Side-chain preferences of an antibody Fv modelled against a DUF465 protein

The target is a DUF465 domain-containing protein from Methylobacterium, and the sequence used here may represent only one domain of it. The modelled binding site is a helical surface that mixes hydrophobic and charged side chains.

Target sequence: MVNAQDKANAALLIAEADRLERLADEMAADSTRHCGGTAEKLRGLKQAHLVRMEAQGLREKAERLTS

Starting Fv: VH: QVQLVQSGAEVKKPGSSVKVSCKASGGSVSESFVSWVRQAPGQGLEWMGWILPILELENYAQKFQGRVIITADESSNTAYMELNSLKSEDTAVYYCAKGPDGEIFQALADGAIYFDIWGQGTMVTVSS VL: DIVLTQTPLSLPVSLGDQASISCRSSQSLLRSNGNNTLHWYLQKPGQSPKLLIYKASNRASGVPDRFSGSGSGTDFTLKISRVEAEDLGVYFCSQASTTPPITFGAGTKLELK

Computed backbone of the complex, before any changes:
């Protein structure tokens, strides 16, 4: 069963995941605006993707705490 | 125009492995998201994982982590899915599905992927 | 995992009817960049799934304009303005971002009365 500490910890993890998702979207937008070539753009978009993966990891941890 | 042709049906014993191929014509495996999705008889769709070879990115569903290996061979324009330690509940039709050519920038920027071309499916039956 | 709940699970129709299928997500699918990561597929009997709608409201290439998608966040709808025989089959919604996992609704079977 889920206790109050686990619910509070899960909420903190979700809030950080939301922040990282917003950061990743900003990073992706910045990468599409760059003057660099295709490789530089792809590298920037890959970086944004990796931040999204970090956010997803936090969401999965929160889900385990509340399941 | 773009087609994905999968290898033929397989009958396997529990504990063995299966490797399904997915050959693309008219499109690129290495520059696209390629996903594997299975459908048990009479059931819905279950995502297994995807690969984006050009960026060396891959993701697997937690359920299959450690049992599934998705790879691609650029020279043959073919993706593969290998599923190890087979169980009877792995009996399903296995589909490969590919994202649109030329859309990886937009997919990464949007944070959204979708699959417009699907293979014909490969039936894998696991029985003792 | 994000759970997608489709209603109805079975939708009997007559040819020429309007059809409406709902997909509700357990979490918002709206990203801060304005994109919804919700897609619709049709699987006809004995066939592979085919993409109909991507990112909630965009019709895939070759999909007739009688199909439309709408909604944002947690509630999404697929509408068929006039059902034709070729539209019969099972409709799946899917949420799919570049991050795992990709999940699917249970499907809505569109069938003749």
């Amino acid at each position: 069963m889920v206790n109050a500490q686990d619910k509070a910890n899960a909420a903190l993890l979700i809030a950080e995941a939301d922040r990282l998702e917003r950061l990743a979207d900003e990073m992706a937008a910045d990468s599409t605006r760059h003057c660099g070539g295709t490789a530089e753009k792809l590298r920037g978009l890959k970086q944004a993707h990796l931040v999204r993966m970090e956010a997803q990891g936090l969401r999965e941890k929160a889900e385990r705490l509340t399941s | 125009q773009v087609q994905l042709v999968q290898s033929g049906a397989e009958v396997k014993k529990p504990g063995s492995s299966v490797k399904v191929s997915c050959k693309a014509s008219g499109g690129s495996v290495s520059e696209s998201f390629v996903s594997w999705v299975r459908q048990a008889p009479g059931q819905g769709l279950e995502w297994m994982g995807w690969i984006l070879p050009i960026l060396e990115l891959e993701n697997y569903a937690q359920k299959f982590q450690g049992r599934v290996i998705i790879t691609a061979d650029e020279s043959s324009n073919t993706a593969y899915m290998e599923l190890n330690s087979l169980k009877s509940e792995d009996t399903a039709v296995y589909y490969c599905a590919k994202g649109p050519d030329g859309e990886i920038f937009q997919a990464l920027a949007d944070g959204a992927i979708y699959f417009d071309i699907w293979g014909q499916g490969t039936m894998v039956t696991v029985s003792s | 995992d994000i759970v997608l709940t489709q209603t109805p699970l079975s939708l009997p129709v007559s040819l020429g009817d309007q059809a409406s299928i709902s997909c509700r997500s357990s979490q918002s699918l709206l990203r801060s960049n304005g994109n919804n990561t919700l897609h619709w597929y049709l699987q006809k009997p004995g066939q592979s799934p085919k993409l109909l709608i991507y990112k909630a409201s965009n019709r895939a290439s070759g999909v007739p304009d009688r199909f439309s998608g709408s909604g944002s966040g947690t509630d999404f709808t697929l509408k068929i303005s006039r059902v034709e025989a070729e539209d019969l089959g099972v409709y799946f919604c899917s949420q799919a971002s570049t991050t795992p996992p990709i999940t699917f609704g249970a499907g809505t079977k569109l069938e003749l009365k």

Numbering is sequential along each chain and follows no antibody scheme. Binder residues are marked VH or VL, and unmarked residues belong to the target. In the starting design, CDR-H2 and CDR-H3 cover a patch formed by Leu42, Leu45, Lys46 and His49, and the CDR-H3 backbone hydrogen-bonds to Arg52. CDR-L3 lies against Met53 and Gln56, while CDR-L1 meets Asp25.

All structures and outcomes here are computed predictions, and none has been confirmed by experiment. Each candidate is built on and compared with the template, meaning the best design so far.

1. The mutation VL Ser32→Gly removes a CDR-L1 side chain that hydrogen-bonds to Asp25. The candidate ranks about level with the starting design, which remains the template. Glycine only grazes Asp25, and the hydrogen bond from the backbone of VL Pro100 to Gln56 also disappears. Neither bond seems essential here, perhaps because water can satisfy the same polar groups.

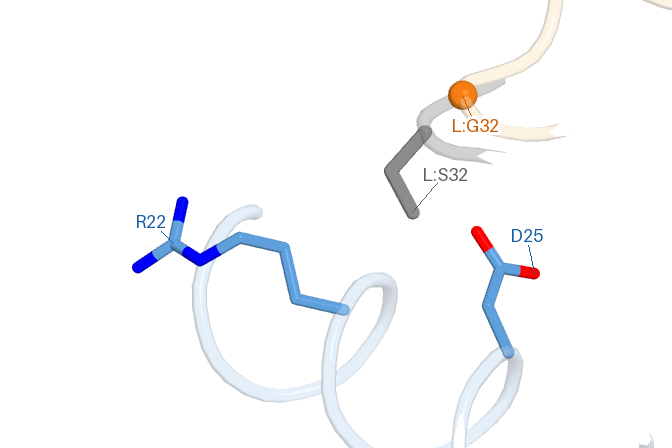
VL Ser32→Gly beside target Arg22 and Asp25, with the old side chain in gray, the new residue in orange and the target residues in blue. Only one of the repeated predictions is pictured each time, with dashes for its possible hydrogen bonds; the text goes by what most predictions agree on, which may be fewer bonds.

2. In CDR-H3, VH Phe105→Thr replaces a ring that rests against Thr38, Lys41, Leu42 and Leu45. The result is a better predicted binder, and it becomes the template. Threonine keeps only the contacts with Leu42 and Leu45. A small side chain with a methyl group may be enough to meet these leucines, although the reduced contact does not explain an improvement.

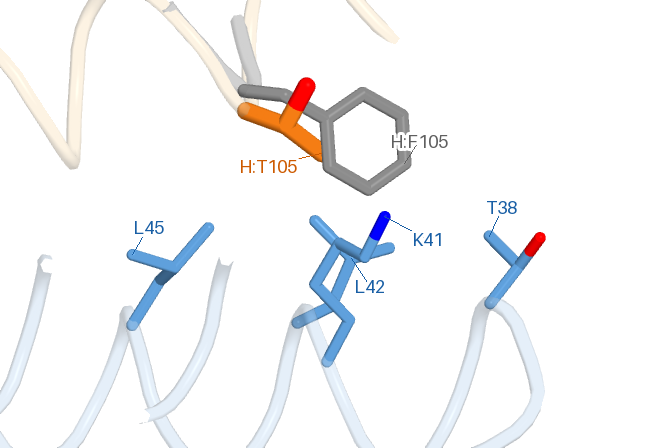
VH Phe105→Thr with target Thr38, Lys41, Leu42 and Leu45.

3. VH Asp110→Phe is combined with VL Thr99→Ser. The aspartate scarcely reaches Arg52, whereas the CDR-L3 threonine lies against Arg52, Met53 and Gln56. The predicted effect is neutral, and neither mutation is kept. Phenylalanine finds Ala28 and Ala29, serine contacts Arg52 and hydrogen-bonds to its backbone, and VL Pro101 meets Gln56. However, VH Thr105 leaves Leu42, and Arg52 loses both its bond to the VH Leu108 backbone and its packing with VL Arg31. The gains and losses plausibly cancel.

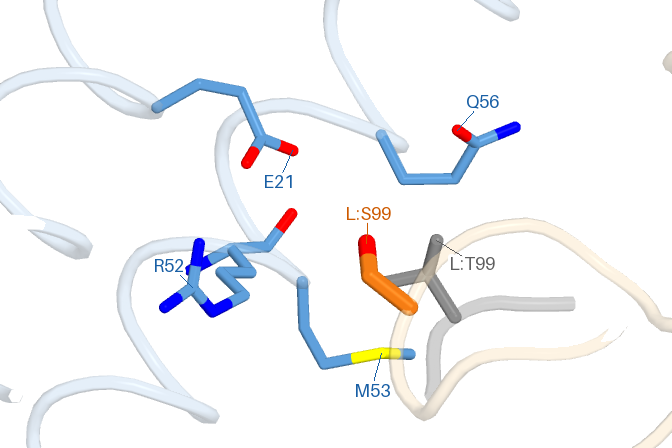
VL Thr99→Ser with target Glu21, Arg52, Met53 and Gln56.

4. VH Leu55→Thr alters a CDR-H2 residue that sits against Leu42 and Lys46 and hydrogen-bonds to the lysine through its backbone. This candidate ranks far worse and is discarded. No reliable bound arrangement emerges, so the cause must be inferred from the template. Leucine can cover both a neighbouring leucine and the hydrocarbon stem of a lysine, and the shorter, more polar threonine probably cannot.

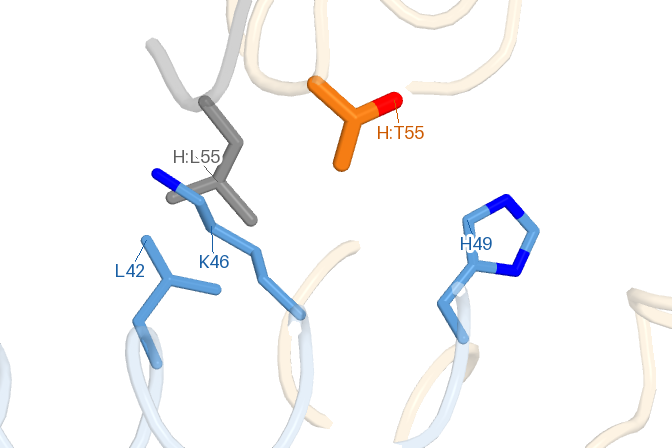
VH Leu55→Thr near target Leu42, Lys46 and His49.

5. Also in CDR-H2, VH Asn59→Leu puts a hydrophobic group in place of an amide that touches Met53. Predicted binding is essentially unchanged, and the template stands. Leucine contacts the same methionine and reaches nothing new, which suggests that extra hydrophobicity alone offers little at this position.

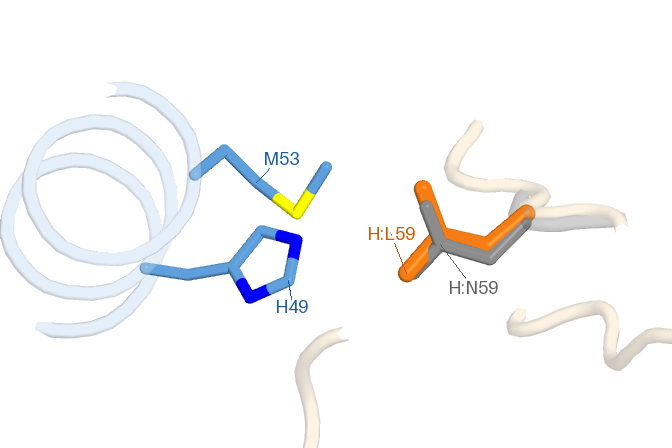
VH Asn59→Leu beside target His49 and Met53.

6. VH Pro100→Ser and VH Thr105→Phe both fall in CDR-H3. The proline has no consistent contact with the target, and the threonine touches Leu42 and Leu45. The candidate is predicted to bind more tightly, and both mutations are carried forward. The restored ring regains Thr38 and Lys41, while serine makes no lasting contact. This design differs from the lower-ranked start only by VH Pro100→Ser, so that mutation appears beneficial when VH Phe105 is present. Releasing proline's backbone constraint may help the loop settle, but no direct contact accounts for the benefit.

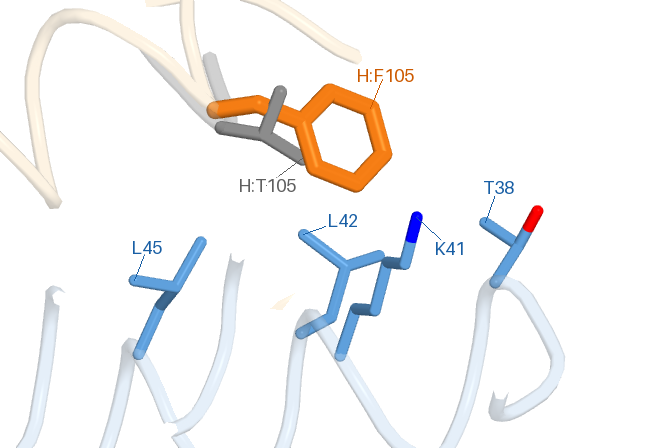
VH Thr105→Phe with target Thr38, Lys41, Leu42 and Leu45.

7. VH Leu108→Tyr changes a CDR-H3 residue whose side chain meets Leu45 and His49 and whose backbone hydrogen-bonds to Arg52. The predicted effect is strongly negative, so leucine stays. The variant cannot be placed on the target with confidence. A long, rigid ring may fit poorly in the space that leucine occupies, and any displacement could also pull the backbone away from Arg52.

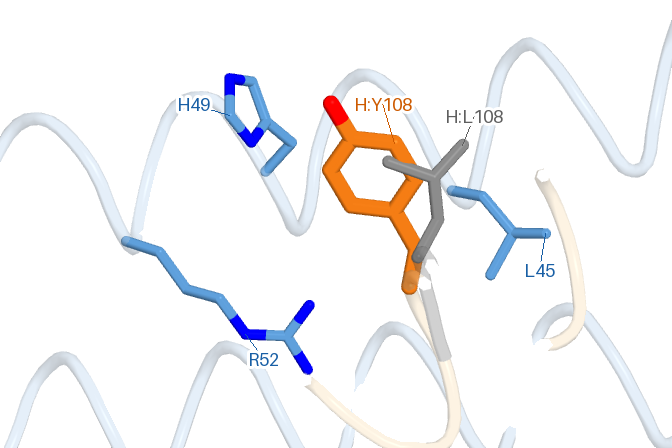
VH Leu108→Tyr laid onto the template's pose, with target Leu45, His49 and Arg52.

8. The mutation VH Asp116→Gln removes a negative charge from a CDR-H3 position with no persistent target contact. The ranking hardly moves, and the template is retained. Glutamine does not engage the target either, so the charge here probably lies too far from the site to matter much.

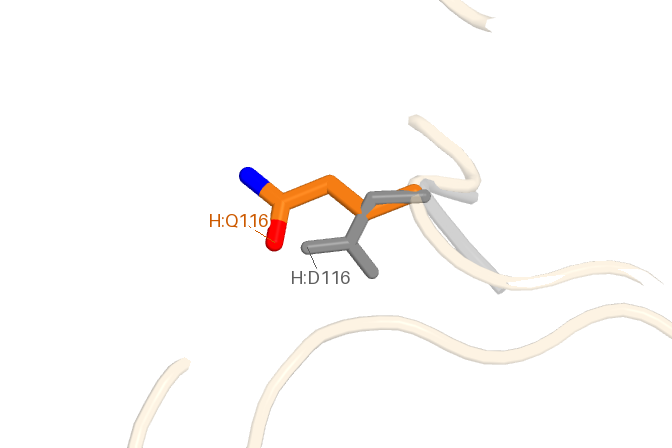
VH Asp116→Gln, with no target residue close enough to be drawn.

9. VL Arg31→Tyr and VL Ser32→Pro change adjacent CDR-L1 residues. The arginine forms a salt bridge with Asp25 and lies against Arg52 despite their like charges, and the serine hydrogen-bonds to Asp25. Together the mutations give a much poorer predicted binder and are dropped. No dependable complex is obtained. The pair removes both side-chain partners of Asp25 at these positions, and proline may also distort the loop, but their contributions cannot be separated.

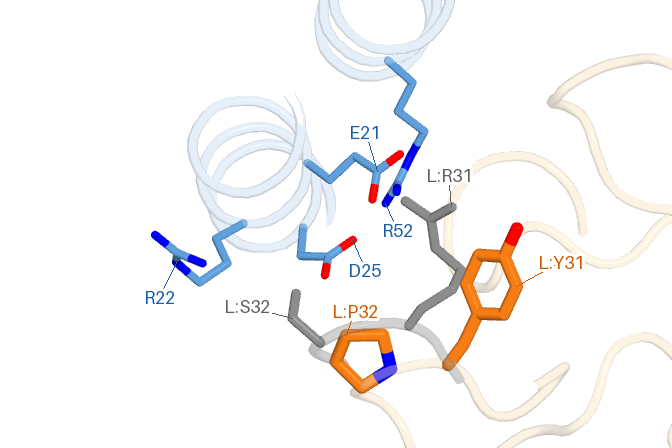
VL Arg31→Tyr and VL Ser32→Pro with target Glu21, Arg22, Asp25 and Arg52.

10. VH Gly111→Gln accompanies VL Arg31→Trp. The CDR-H3 glycine only brushes Arg52, while the arginine touches that residue and pairs with Asp25. This combination is expected to hurt severely and is not adopted. Its binding geometry is unresolved. Tryptophan cannot replace the salt bridge, and glutamine may crowd the loop or disfavor a backbone conformation open to glycine, so either could be responsible.

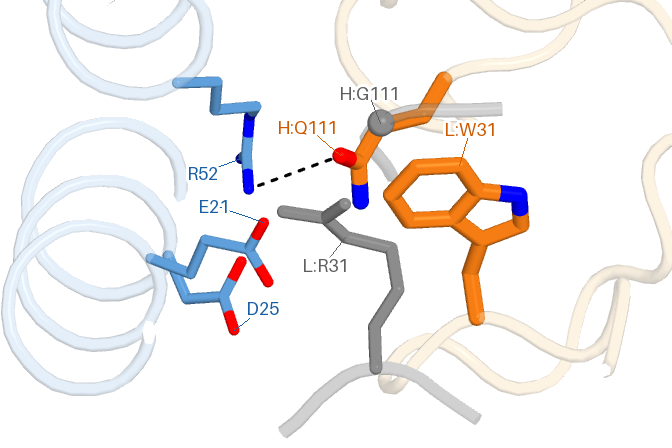
VL Arg31→Trp and VH Gly111→Gln near target Glu21, Asp25 and Arg52.

11. VH Leu108→Phe is paired with VL Arg31→Ser, changing the leucine that meets Leu45 and His49 and the arginine that pairs with Asp25. The candidate is predicted to bind far more weakly, leaving the template in place. There is no trustworthy model of its contacts. The result fits both a poor tolerance for rings at VH 108, as in candidate 7, and a need for positive charge at VL 31, without distinguishing between them.

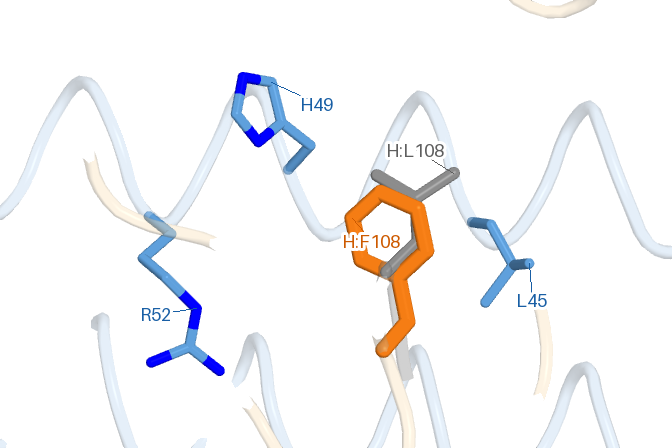
VH Leu108→Phe beside target Leu45, His49 and Arg52.

12. VH Leu55→His and VL Thr99→Ser act on different parts of the site, the leucine lying on Leu42 and Lys46 and the threonine on Arg52, Met53 and Gln56. The pair ranks far worse and is set aside, with no well-defined placement on the target. Histidine is the likelier cause, since a polar ring is a poor mimic of leucine and the same serine appeared in neutral candidate 3. Neither mutation is tested alone, however.

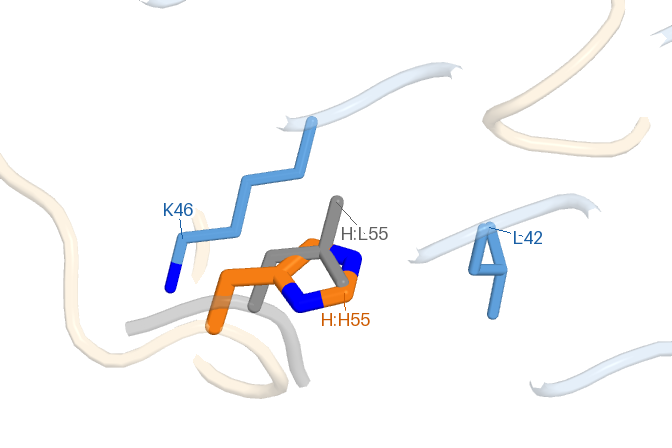
VH Leu55→His laid onto the template's pose, with target Leu42 and Lys46.

13. VH Phe105→Gly deletes the side chain that spans Thr38, Lys41, Leu42 and Leu45. The candidate is about as good a predicted binder as the template, which keeps its phenylalanine. Glycine makes only glancing contact with Leu42 and Leu45. Taken with candidate 2, this suggests that the ring contributes little net benefit, however extensive its contacts look.

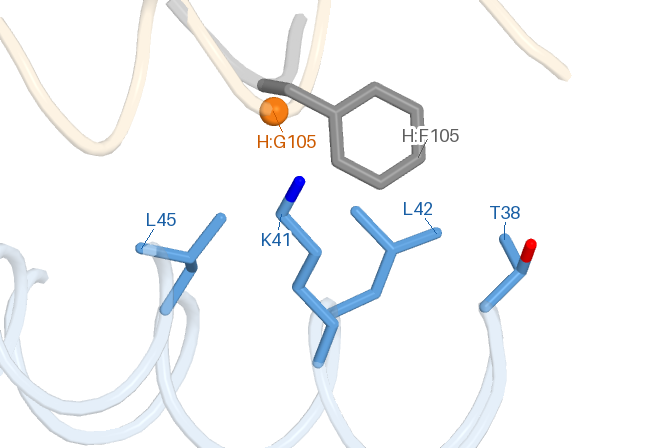
VH Phe105→Gly with target Thr38, Lys41, Leu42 and Leu45.

14. VH Ser30→Arg in CDR-H1 comes with VL Pro100→Gln in CDR-L3. The serine has no regular target contact, and the proline rests on Met53. The predicted effect is positive, and both mutations enter the template. Glutamine now lies against Gln56, while the new arginine finds no steady partner. VH Trp50 loses contact with His49, and VL Arg31 gives up Asp25 and its packing on Arg52, forming a salt bridge with Glu21 instead. A polar, flexible CDR-L3 residue may let the light chain sit more favorably, but the gain can be assigned only to the pair.

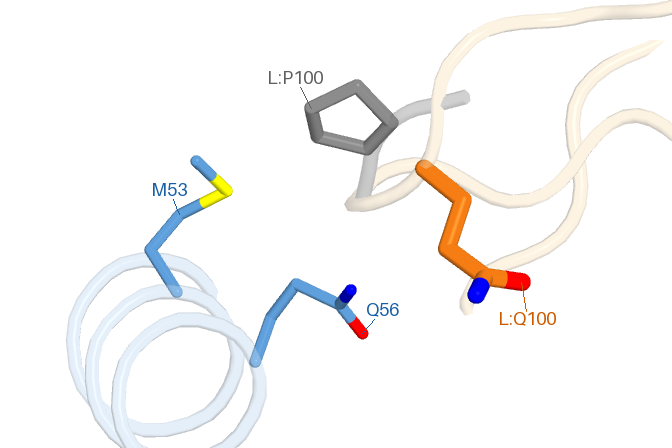
VL Pro100→Gln beside target Met53 and Gln56.

15. Within CDR-H3, VH Ile104→Trp enlarges a residue that touches Leu42, and VH Ala109→Gly trims one whose backbone hydrogen-bonds to Arg52. Binding is predicted to be much weaker, and neither is retained. The candidate has no convincing bound structure. Tryptophan may be too bulky beside Leu42, or glycine may loosen the stretch of backbone that holds Arg52.

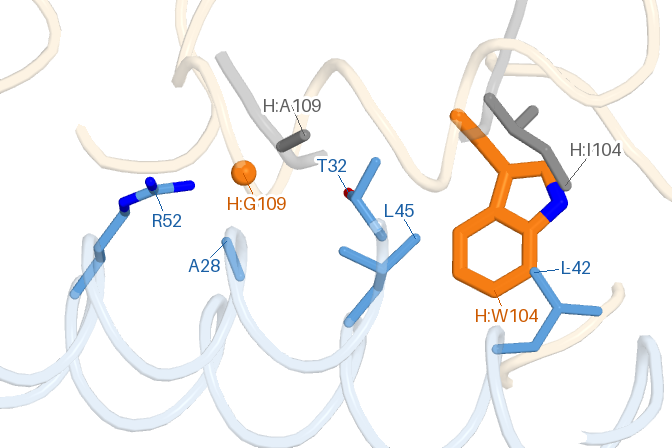
VH Ala109→Gly and VH Ile104→Trp laid onto the template's pose, with target Ala28, Thr32, Leu42, Leu45 and Arg52.

16. VL Asn33→Arg introduces a positive charge at a CDR-L1 position that lies against Asp25 and makes a backbone hydrogen bond to it. The candidate ranks worse, so asparagine remains. Arginine still touches Asp25 but forms no salt bridge, and the hydrogen bond is gone, as is the one between VH Leu108 and Arg52. A long cationic side chain may be hard to accommodate where VL Arg31 and the target's Arg52 already lie close together.

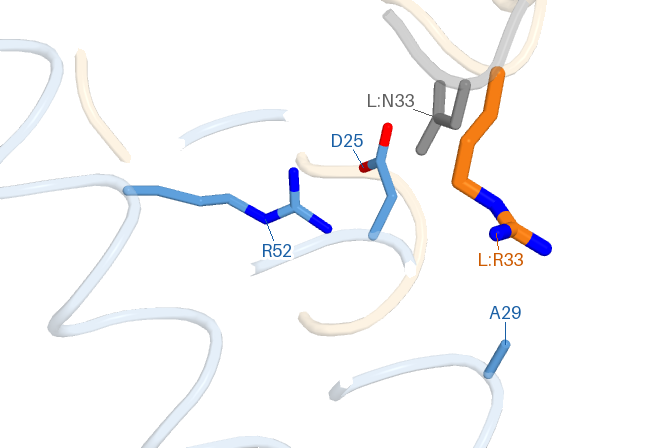
VL Asn33→Arg with target Asp25, Ala29 and Arg52.

17. VH Leu55→Tyr and VH Leu57→Val change the CDR-H2 leucines that share Lys46, the first also touching Leu42 and the second His49. The outcome is a far poorer predicted binder, which is not carried forward. Its position on the target is uncertain. Tyrosine may crowd the helix while valine falls short of it. The result agrees with the other replacements of VH Leu55, though the part played by valine is unknown.

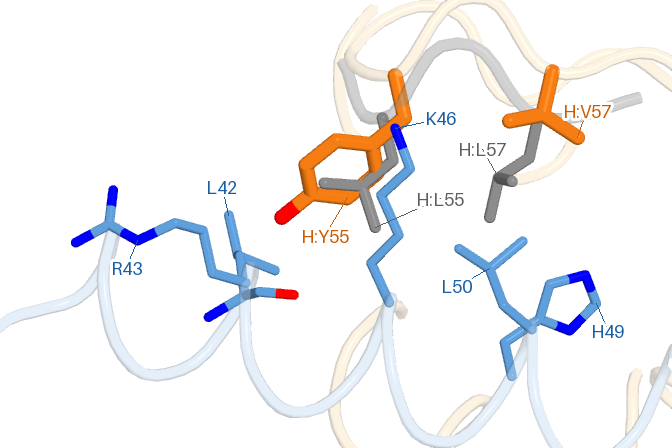
VH Leu55→Tyr and VH Leu57→Val laid onto the template's pose, with target Leu42, Arg43, Lys46, His49 and Leu50.

18. VH Ile104→Val shortens the side chain that meets Leu42, and VL Gln100→Tyr replaces the glutamine lying against Gln56. The pair is expected to hurt, and the template is unchanged. Valine now hardly reaches Leu42, whereas tyrosine keeps Gln56 and adds Arg59, and VH Trp50 returns to His49. The loosened packing at Leu42 may outweigh these additions, but tyrosine could also be unfavorable in itself.

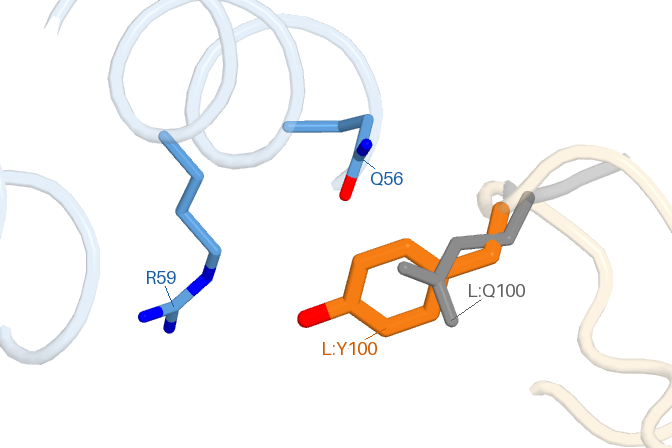
VL Gln100→Tyr beside target Gln56 and Arg59.

The best design overall is candidate 14, which differs from the start by VH Ser30→Arg, VH Pro100→Ser and VL Pro100→Gln. It ranks far better than the starting design, and its interface is predicted with moderate confidence.

Final Fv: VH: QVQLVQSGAEVKKPGSSVKVSCKASGGSVRESFVSWVRQAPGQGLEWMGWILPILELENYAQKFQGRVIITADESSNTAYMELNSLKSEDTAVYYCAKGSDGEIFQALADGAIYFDIWGQGTMVTVSS VL: DIVLTQTPLSLPVSLGDQASISCRSSQSLLRSNGNNTLHWYLQKPGQSPKLLIYKASNRASGVPDRFSGSGSGTDFTLKISRVEAEDLGVYFCSQASTTQPITFGAGTKLELK

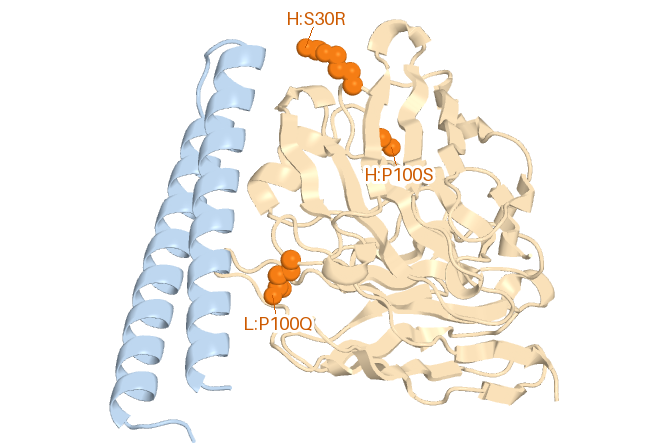
The whole final complex, with the target in pale blue, the binder in pale orange and the side chains that differ from the start as orange spheres.

The predictions favor a binder that covers Leu42, Leu45, Lys46 and His49 with medium-sized aliphatic side chains. The evidence is clearest for VH Leu55 and VH Leu108, where single mutations are very damaging, while VH Leu57 and VH Ile104 are supported only by their contacts and by paired mutations. Arg52 is held by the backbone of VH Leu108 and VH Ala109, so the shape of that stretch appears worth preserving. VH 105 is permissive, accepting phenylalanine, threonine or glycine, and serine is preferred to proline at VH 100 despite its lack of steady contact.

On the polar side of the site, the predictions favor VL Arg31 near the acidic Glu21 and Asp25, although it is never mutated alone, and the neutral VL Asn33 against Asp25. VL Thr99 and VL Gln100 supply polar side chains at Gln56, the glutamine being favored in company with VH Arg30. The changes to avoid, on this computed evidence, are polar or aromatic replacements at VH 55, aromatic rings at VH 108, arginine at VL 33 and, more tentatively, a change of size at VH 104 or loss of the charge at VL 31.